Nanobody substitutions against a HEPN domain-containing protein

The target was a HEPN domain-containing protein, and the binder was a nanobody. Residues are numbered sequentially along each chain as shown.

Target sequence: MTKEADQLLEKAGRAIRAATALLADDDADFAASRAYYAMFYCVQALLIEKGLRFSKHSGAIGAFGAHFAKTGDLDPRYHRWLLDAFDKRQIGDYGIDAVLTQDEVREMIERADILLAETARYLTAPEGD

Starting binder sequence: QVQLVEYGGGSVQAGGYLRLSCVASGSNFRYYPMGWYRQAPGKERELVASILLFGTAKYADSVKGRFTISRDNAKNTVYLQMNSLKPEDTAVYYCAASQRYGGDPDYWGQGTQVTVSS

Computed backbone of the complex, before any changes:
């Protein structure tokens, strides 16, 4: 794992802790944003290790689907979780009438922690030679 | 390879407190989902609490509000704080580590006895 990928995983961990604190303070929309970014940093770490770079979130999410979920390298559920989190982050950032519940955001944070754990294991697994 | 060693078991009266710790040896402890399991005589081993890398925890219904799992990745240690202990908490408590989320534990400690008397 490169230094850049490791730094992204550390940043993902900080985002999860921030999301947890924000949710405890009843700031569900800000917590959702942090949970989404934790997942996105994991995706960036995976893509950087494959030498891939994207200027848009949707491109990076699509590449995660193609290179990790579709192949079975990571559970395909994580791509759906990432898409769901992307949508919920937009509700939290830009929605006026939509309200994220405590339970919805708690699930986002849990999913982010799961994805981070599986990403870290994937990137630190021994390579076959 | 990961080795797990439990500490902190013992005998206590109902309503008392114990804190279990599990010290791991081996590389990459910080990347392992961890859990505490227990097995009473004649019963199957059951999950008590689990914790992910950054503190997301789950608990069995029978211990919610009384037990708290935590981890200190710098010390390669996971803890179980057991408050308001009941006789039905009497069991051998095992620390466990999983290589994958949602999978069965791959590594087990030897267990530590917790006995709660009325």

Every structure and every change in binding described here was computed by a model; none was measured in an experiment.

The first round made three substitutions in the starting nanobody, which served as the reference: L53R and K58R in CDR2, and Y101L in CDR3. Predicted affinity for the target decreased with the three in place. In the reference, Leu53 lay against the target's Ala117, Lys58 formed a salt bridge with Glu110, and Tyr101 covered Ile114 and Glu118 while its backbone hydrogen-bonded to Glu118. The variant had no reliable modelled pose, so its new contacts are unknown. One plausible cost was the charge that L53R placed where an apolar side chain had met alanine. The reference was unchanged.

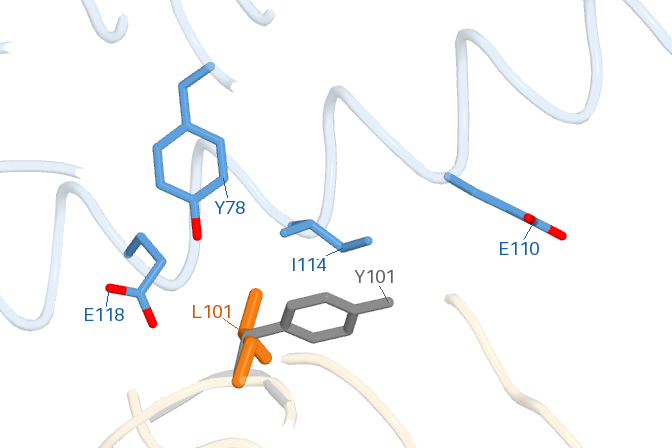
Close-up of Y101L, with the old side chain in gray, the new one in orange, and the target's Tyr78, Glu110, Ile114 and Glu118 in blue. Only one of the repeated predictions is pictured each time, with dashes for its possible hydrogen bonds; some don't hold up in repeat predictions, and the text doesn't count them.

The next round paired Y31F in CDR1 with Q99P in CDR3. With both changes, the binder was predicted to bind the target more tightly than the reference. Tyr31 had rested on the target's Ala120 and Thr124; Phe31 instead reached Met1, Leu9 and Ala120. Position 99 made only marginal contact before and after, with Arg121 and then with Glu118 as well. Losing the hydroxyl probably suited the apolar residues around position 31, though Q99P was not tested separately. Both substitutions were carried forward into a new reference.

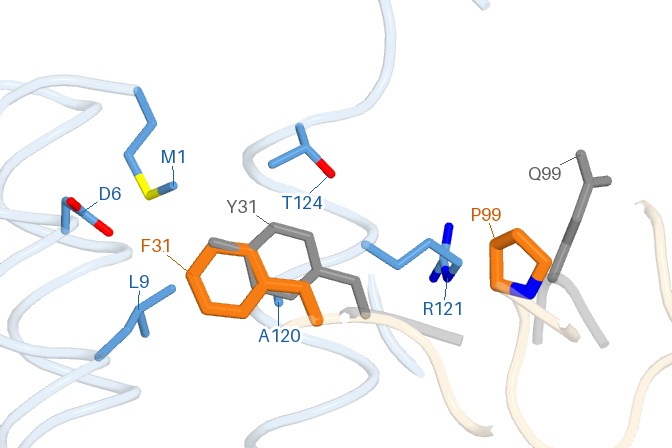
Close-up of Y31F and Q99P near the target's Met1, Asp6, Leu9, Ala120, Arg121 and Thr124.

L52K, L53I and Y101F were then introduced together. The predicted change in binding was a large decrease. In the reference, Leu52 sat on the target's Asp113 and Ile114, Leu53 touched Leu116 and Ala117 while its backbone hydrogen-bonded to Asp113, and Tyr101 still met Ile114 and Glu118. The variant's placement was too uncertain to read. L52K may have hurt by putting a charged side chain beside Ile114, but the three effects could not be separated. The reference stood.

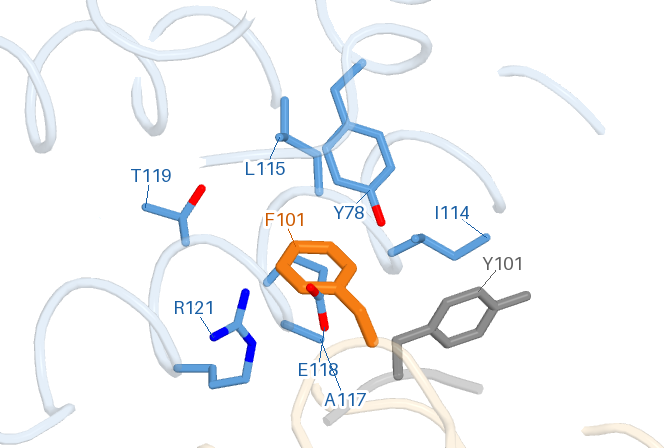
Close-up of Y101F, laid onto the earlier design's pose, with the target's Tyr78, Ile114, Leu115, Ala117, Glu118, Thr119 and Arg121.

Another round combined F31G in CDR1 with T56L in CDR2. Taken together, they appeared to disfavor binding strongly in the model's prediction. Phe31 had covered the target's Met1, Leu9 and Ala120. Thr56 had contacted Glu110 and Asp113, with hydrogen bonds to Asp113 from both its side chain and its backbone. No dependable pose showed what replaced these contacts. Glycine has no side chain with which to cover the apolar patch, which probably contributed. Neither substitution was kept.

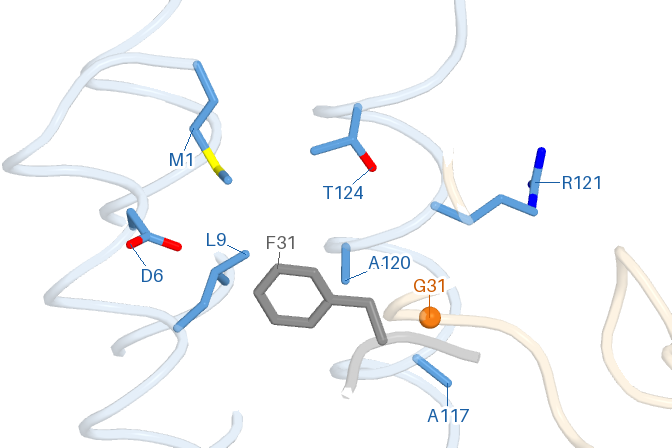
Close-up of F31G near the target's Met1, Asp6, Leu9, Ala117, Ala120, Arg121 and Thr124.

L53A and K58N, both in CDR2, came next. Predicted affinity fell far below that of the reference. Leu53 had met the target's Leu116 and Ala117, with a backbone hydrogen bond to Asp113, and Lys58 had paired with Glu110. The model did not settle on a position for the variant. Asparagine carries no charge to pair with Glu110, a possible part of the loss, but the round did not show how much either substitution mattered. The reference remained as it was.

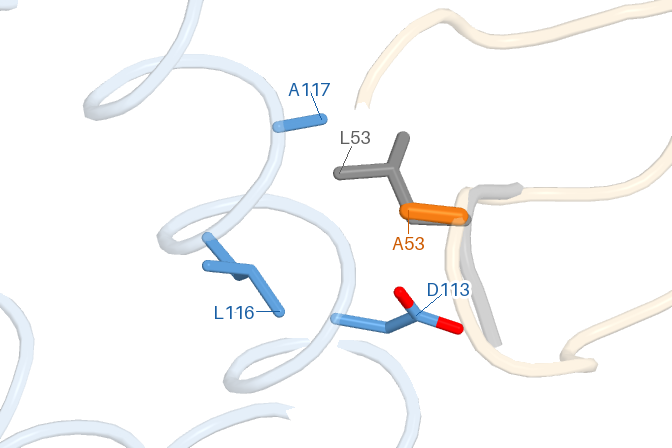
Close-up of L53A near the target's Asp113, Leu116 and Ala117.

The following round tried T56Y in CDR2 with R100H in CDR3. This binder was predicted to bind the target less tightly than the reference. Thr56 had its contacts with Glu110 and Asp113, while Arg100 lay against the target's Arg121, a pairing of like charges. Histidine might have been expected to ease that repulsion, yet the prediction worsened. With no trustworthy pose for the variant, the contacts did not explain why. Both substitutions were dropped.

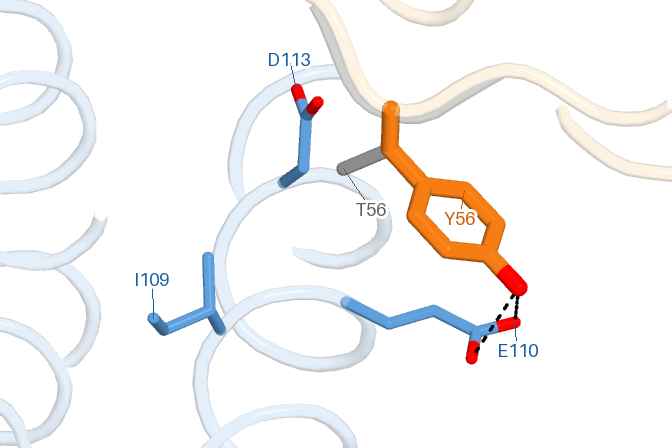
Close-up of T56Y near the target's Ile109, Glu110 and Asp113.

L52P and Y101N were made together, one in CDR2 and one in CDR3. The predicted change in binding was again a large decrease. Leu52 and Tyr101 had both rested on the target's Ile114, with Leu52 also touching Asp113 and Tyr101 also engaging Glu118. The variant could not be placed with confidence. The polar asparagine is a poorer partner for isoleucine than the tyrosine ring, which may explain some of the drop. The reference did not change.

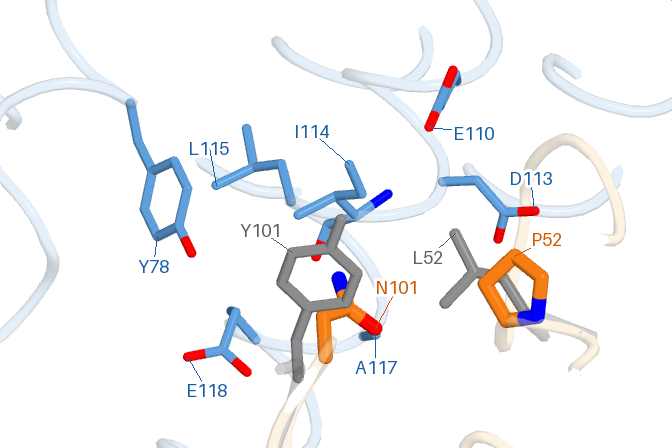
Close-up of Y101N and L52P, laid onto the earlier design's pose, with the target's Tyr78, Glu110, Asp113, Ile114, Leu115, Ala117 and Glu118.

A round of three substitutions followed: F31L in CDR1, with L53A and T56F in CDR2. As a set, they appeared to favor binding strongly, according to the prediction. Leu31 gave up Met1 and Leu9 but met the target's Ala120 and Arg121. Ala53 lost its side-chain contacts yet kept its backbone hydrogen bond to Asp113. Phe56 spread over Arg106, Ile109, Glu110 and Asp113, retaining its backbone hydrogen bond to Asp113. Nearby, Phe54 gained contact with Asp113 and Ala117, and the Gly55 backbone now bonded to Asp113. Salt bridges from the binder's Arg30 to Asp6 and Glu10 disappeared. The broad aromatic surface of Phe56 is a likely contributor, though credit belongs to the set. All three were carried forward.

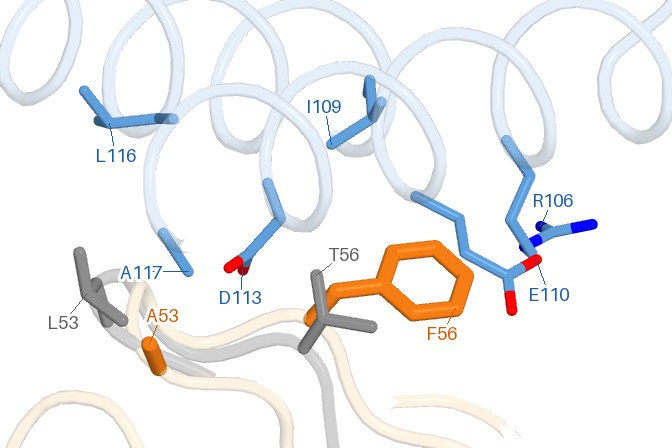
Close-up of T56F and L53A near the target's Arg106, Ile109, Glu110, Asp113, Leu116 and Ala117.

To this new reference, P33Y in CDR1 and A57T in CDR2 were added. Predicted affinity increased. Pro33 had made no steady contact with the target; Tyr33 lay against Ala117 and hydrogen-bonded to Glu118. Position 57 had no steady contact before or after. The Leu31 backbone also gained a hydrogen bond to Arg121. The contacts point to Tyr33, which offers both a ring and a polar hydroxyl, but A57T was never separated from it. Both substitutions joined the reference.

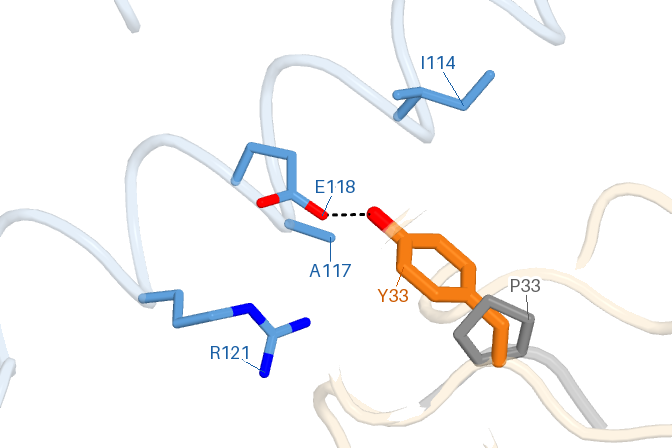
Close-up of P33Y near the target's Ile114, Ala117, Glu118 and Arg121.

F56Y and K58Y, both in CDR2, were the next pair. The resulting binder was predicted to bind the target far less tightly than the reference. Tyr56 kept every listed contact of Phe56: Arg106, Ile109, Glu110 and Asp113, plus the backbone hydrogen bond to Asp113. Tyr58, by contrast, had no steady contact, whereas Lys58 had paired with Glu110. The lost charge pairing is the visible difference, but it may not account for so large a drop. The reference was retained.

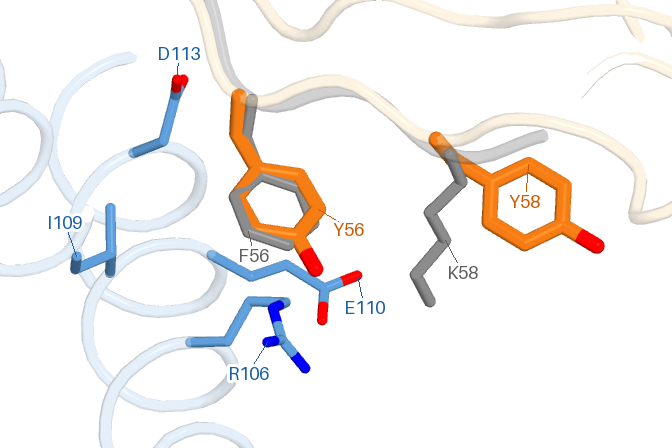
Close-up of F56Y and K58Y near the target's Arg106, Ile109, Glu110 and Asp113.

A round then joined L52R in CDR2 to P99A in CDR3. The predicted change in binding was a large decrease. Leu52 had covered the target's Asp113 and Ile114, and the Pro99 backbone had hydrogen-bonded to Arg121. The variant's pose was unreliable. As with L52K, a charged side chain replaced an apolar one beside Ile114, a plausible source of loss. Neither change was adopted.

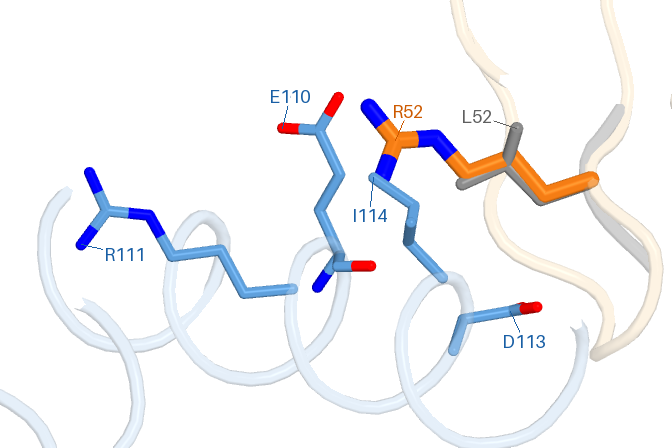
Close-up of L52R, laid onto the earlier design's pose, with the target's Glu110, Arg111, Asp113 and Ile114.

F54V in CDR2 was tested with Y101F in CDR3. Together they appeared, by prediction, to disfavor binding strongly. Phe54 had contacted the target's Asp113, Leu116 and Ala117; Val54 kept the first two, touched Ile16, and lost Ala117. Its backbone hydrogen bond to Asp113 survived. Phe101 kept Ile114 and the backbone bond to Glu118, and added Arg77 and Trp81. Valine's smaller surface may have cost something at position 54, but the contacts do not explain the full size of the fall. The reference stayed in place.

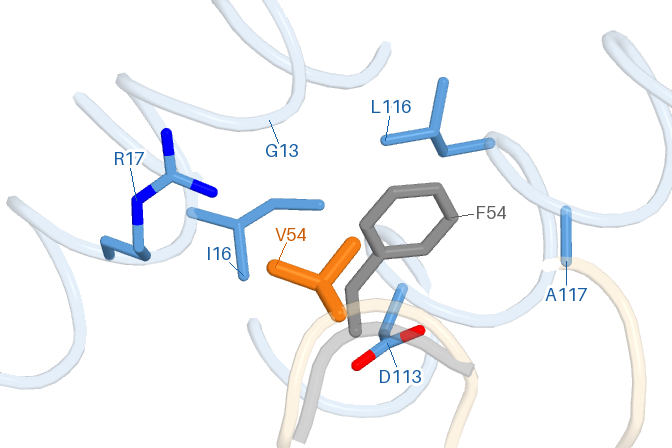
Close-up of F54V near the target's Gly13, Ile16, Arg17, Asp113, Leu116 and Ala117.

Three larger side chains were introduced next: L31Y in CDR1, with L52F and G55R in CDR2. Predicted affinity dropped far below the reference. Leu31 had met Ala120 and Arg121, Leu52 had met Asp113 and Ile114, and the Gly55 backbone had hydrogen-bonded to Asp113. No clear pose emerged for the variant. Added bulk at already occupied contact positions may have been hard to fit, though the round could not say which site mattered most. None of the three was kept.

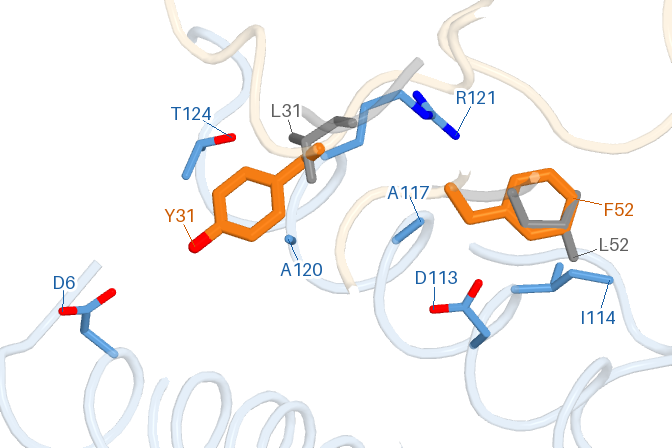
Close-up of L31Y and L52F near the target's Asp6, Asp113, Ile114, Ala117, Ala120, Arg121 and Thr124.

F56K in CDR2 and R100D in CDR3 were combined in another round. The variant was predicted to bind the target far less tightly than the reference. Phe56 had covered Arg106, Ile109, Glu110 and Asp113, while Arg100 had only grazed Glu118. The new arrangement could not be read with confidence. Lysine could not replace the aromatic surface of Phe56, a likely part of the loss. The reference was left alone.

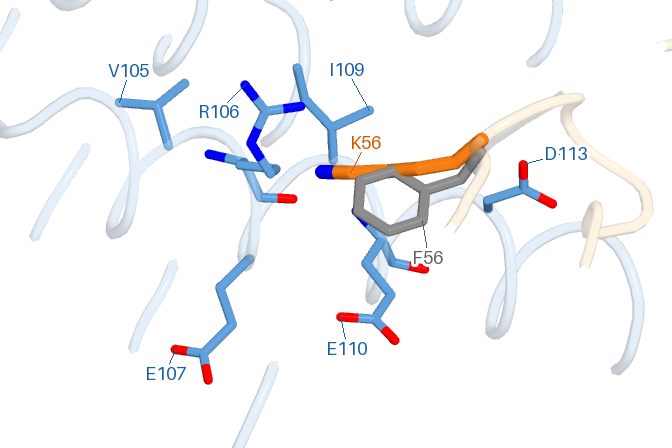
Close-up of F56K, laid onto the earlier design's pose, with the target's Val105, Arg106, Glu107, Ile109, Glu110 and Asp113.

K58S in CDR2 was paired with P99Y in CDR3. The predicted change in binding was essentially none. Ser58 lost the salt bridge with the target's Glu110 and only brushed Arg106. Tyr99 kept the backbone hydrogen bond to Arg121 and laid its side chain against that residue. The added Tyr99 contact may have offset the lost charge pairing. With no predicted gain, the reference kept Lys58 and Pro99.

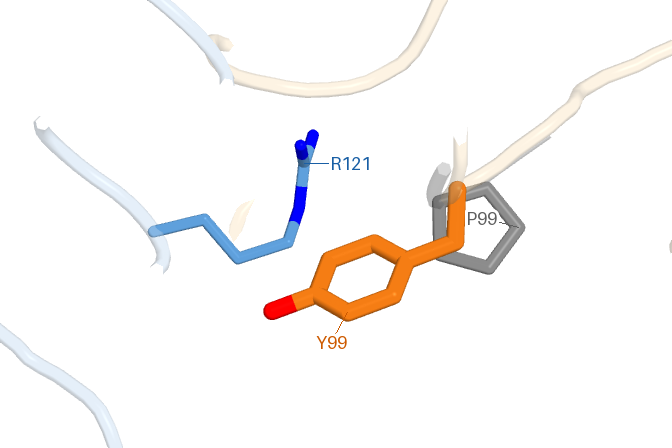
Close-up of P99Y near the target's Arg121.

Y33L in CDR1 and F56L in CDR2 were then tried together. The pair appeared to disfavor binding strongly in the prediction. Leu33 lost the contact with Ala117 and the hydrogen bond to Glu118. Leu56 still touched Ile109 and Glu110, but lost Arg106 and Asp113, including the backbone hydrogen bond. Backbone bonds from Leu31 to Arg121 and from Gly55 to Asp113 also vanished, as did Leu52's contact with Ile114. Leucine has neither an aromatic ring nor a hydroxyl, which probably made it a weak substitute at these sites. The reference was unchanged.

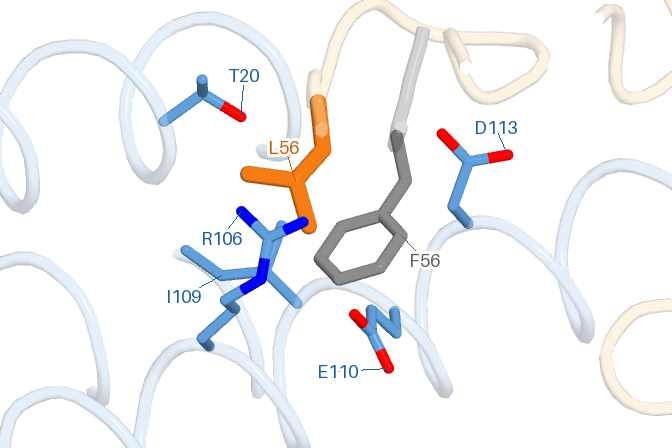
Close-up of F56L near the target's Thr20, Arg106, Ile109, Glu110 and Asp113.

G55K was combined with F56L, both in CDR2. Predicted affinity decreased greatly relative to the reference. The Gly55 backbone had hydrogen-bonded to Asp113, beside the broad contact made by Phe56. The variant's pose was not dependable. Losing the aromatic ring at position 56 again offers a reasonable partial explanation, while the effect of G55K alone remained unknown. Both were set aside.

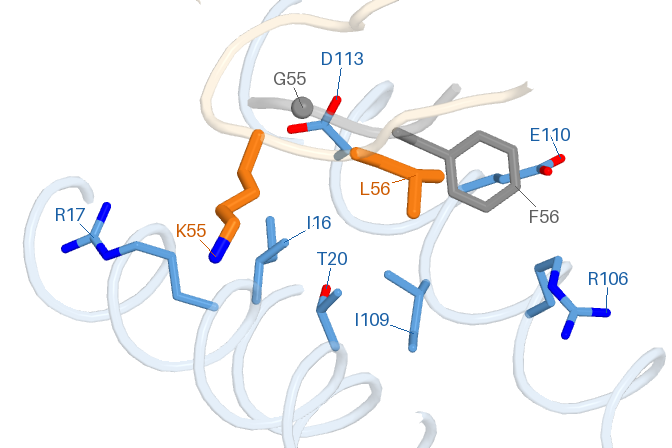
Close-up of F56L and G55K near the target's Ile16, Arg17, Thr20, Arg106, Ile109, Glu110 and Asp113.

K58N in CDR2 was tested with R100D in CDR3. This binder was predicted to bind the target less tightly than the reference. Asn58 exchanged the salt bridge with Glu110 for a hydrogen bond to Arg106. Asp100 had no steady contact, where Arg100 had lightly touched Glu118, and Tyr101 gained contact with Arg77. Removing two positive charges near the target's glutamates may have weakened the attraction. Neither substitution was carried forward.

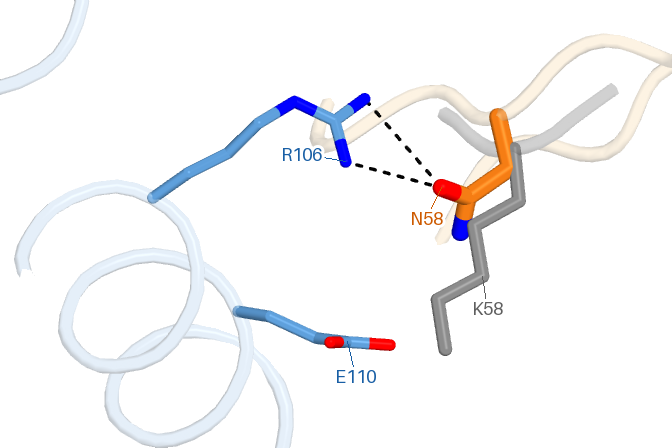
Close-up of K58N near the target's Arg106 and Glu110.

The best design was therefore the reference set by P33Y and A57T. It differed from the starting nanobody by Y31L, P33Y, L53A, T56F, A57T and Q99P, and was predicted to bind far more tightly.

Final binder sequence: QVQLVEYGGGSVQAGGYLRLSCVASGSNFRLYYMGWYRQAPGKERELVASILAFGFTKYADSVKGRFTISRDNAKNTVYLQMNSLKPEDTAVYYCAASPRYGGDPDYWGQGTQVTVSS

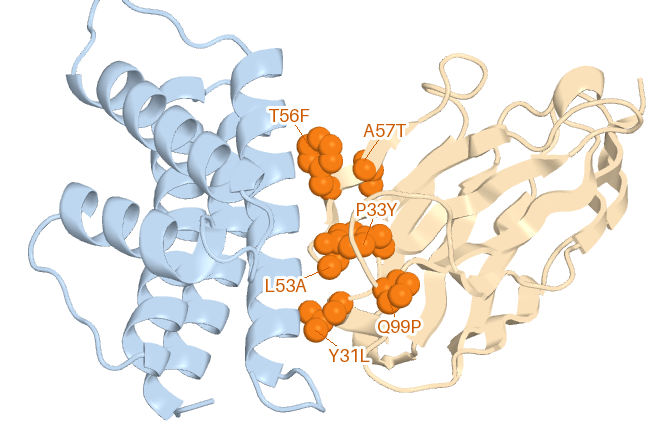
The whole final complex, with the target in pale blue, the binder in pale orange, and the side chains that differ from the start as orange spheres.

The predictions favor a binder that sets an apolar and aromatic CDR2 against the target's helices around Asp113, Ile114, Leu116 and Ala117. Leucine is the safest choice at position 52: lysine, arginine, proline and phenylalanine all appeared in sets with large predicted losses. Position 54 favors phenylalanine over the one alternative tried, valine. Position 56 favors phenylalanine, which reaches Arg106, Ile109, Glu110 and Asp113; leucine and lysine fared poorly there, and tyrosine never appeared in an improved set. Alanine worked at position 53 within the improved set, although it had failed earlier in different company. Keeping glycine at position 55 is prudent, since both replacements came with large losses. The backbones of residues 53 to 56 all bond to Asp113, so this stretch deserves care.

In CDR1, position 31 favors an apolar side chain, with phenylalanine and then leucine appearing in improved sets, while tyrosine at position 33 can serve both Ala117 and Glu118. Lysine at position 58 suits Glu110, but serine was tolerated alongside P99Y, so the charge is helpful rather than clearly essential. In CDR3, tyrosine at position 101 is worth keeping, though its replacements were never tested alone. Position 99 looks more permissive, and position 100 remains unresolved. Above all, the predictions advise against placing charge beside Ile114 or giving up the aromatic surface at position 56. Because substitutions were always made in groups, these preferences are best treated as hypotheses for single-substitution tests.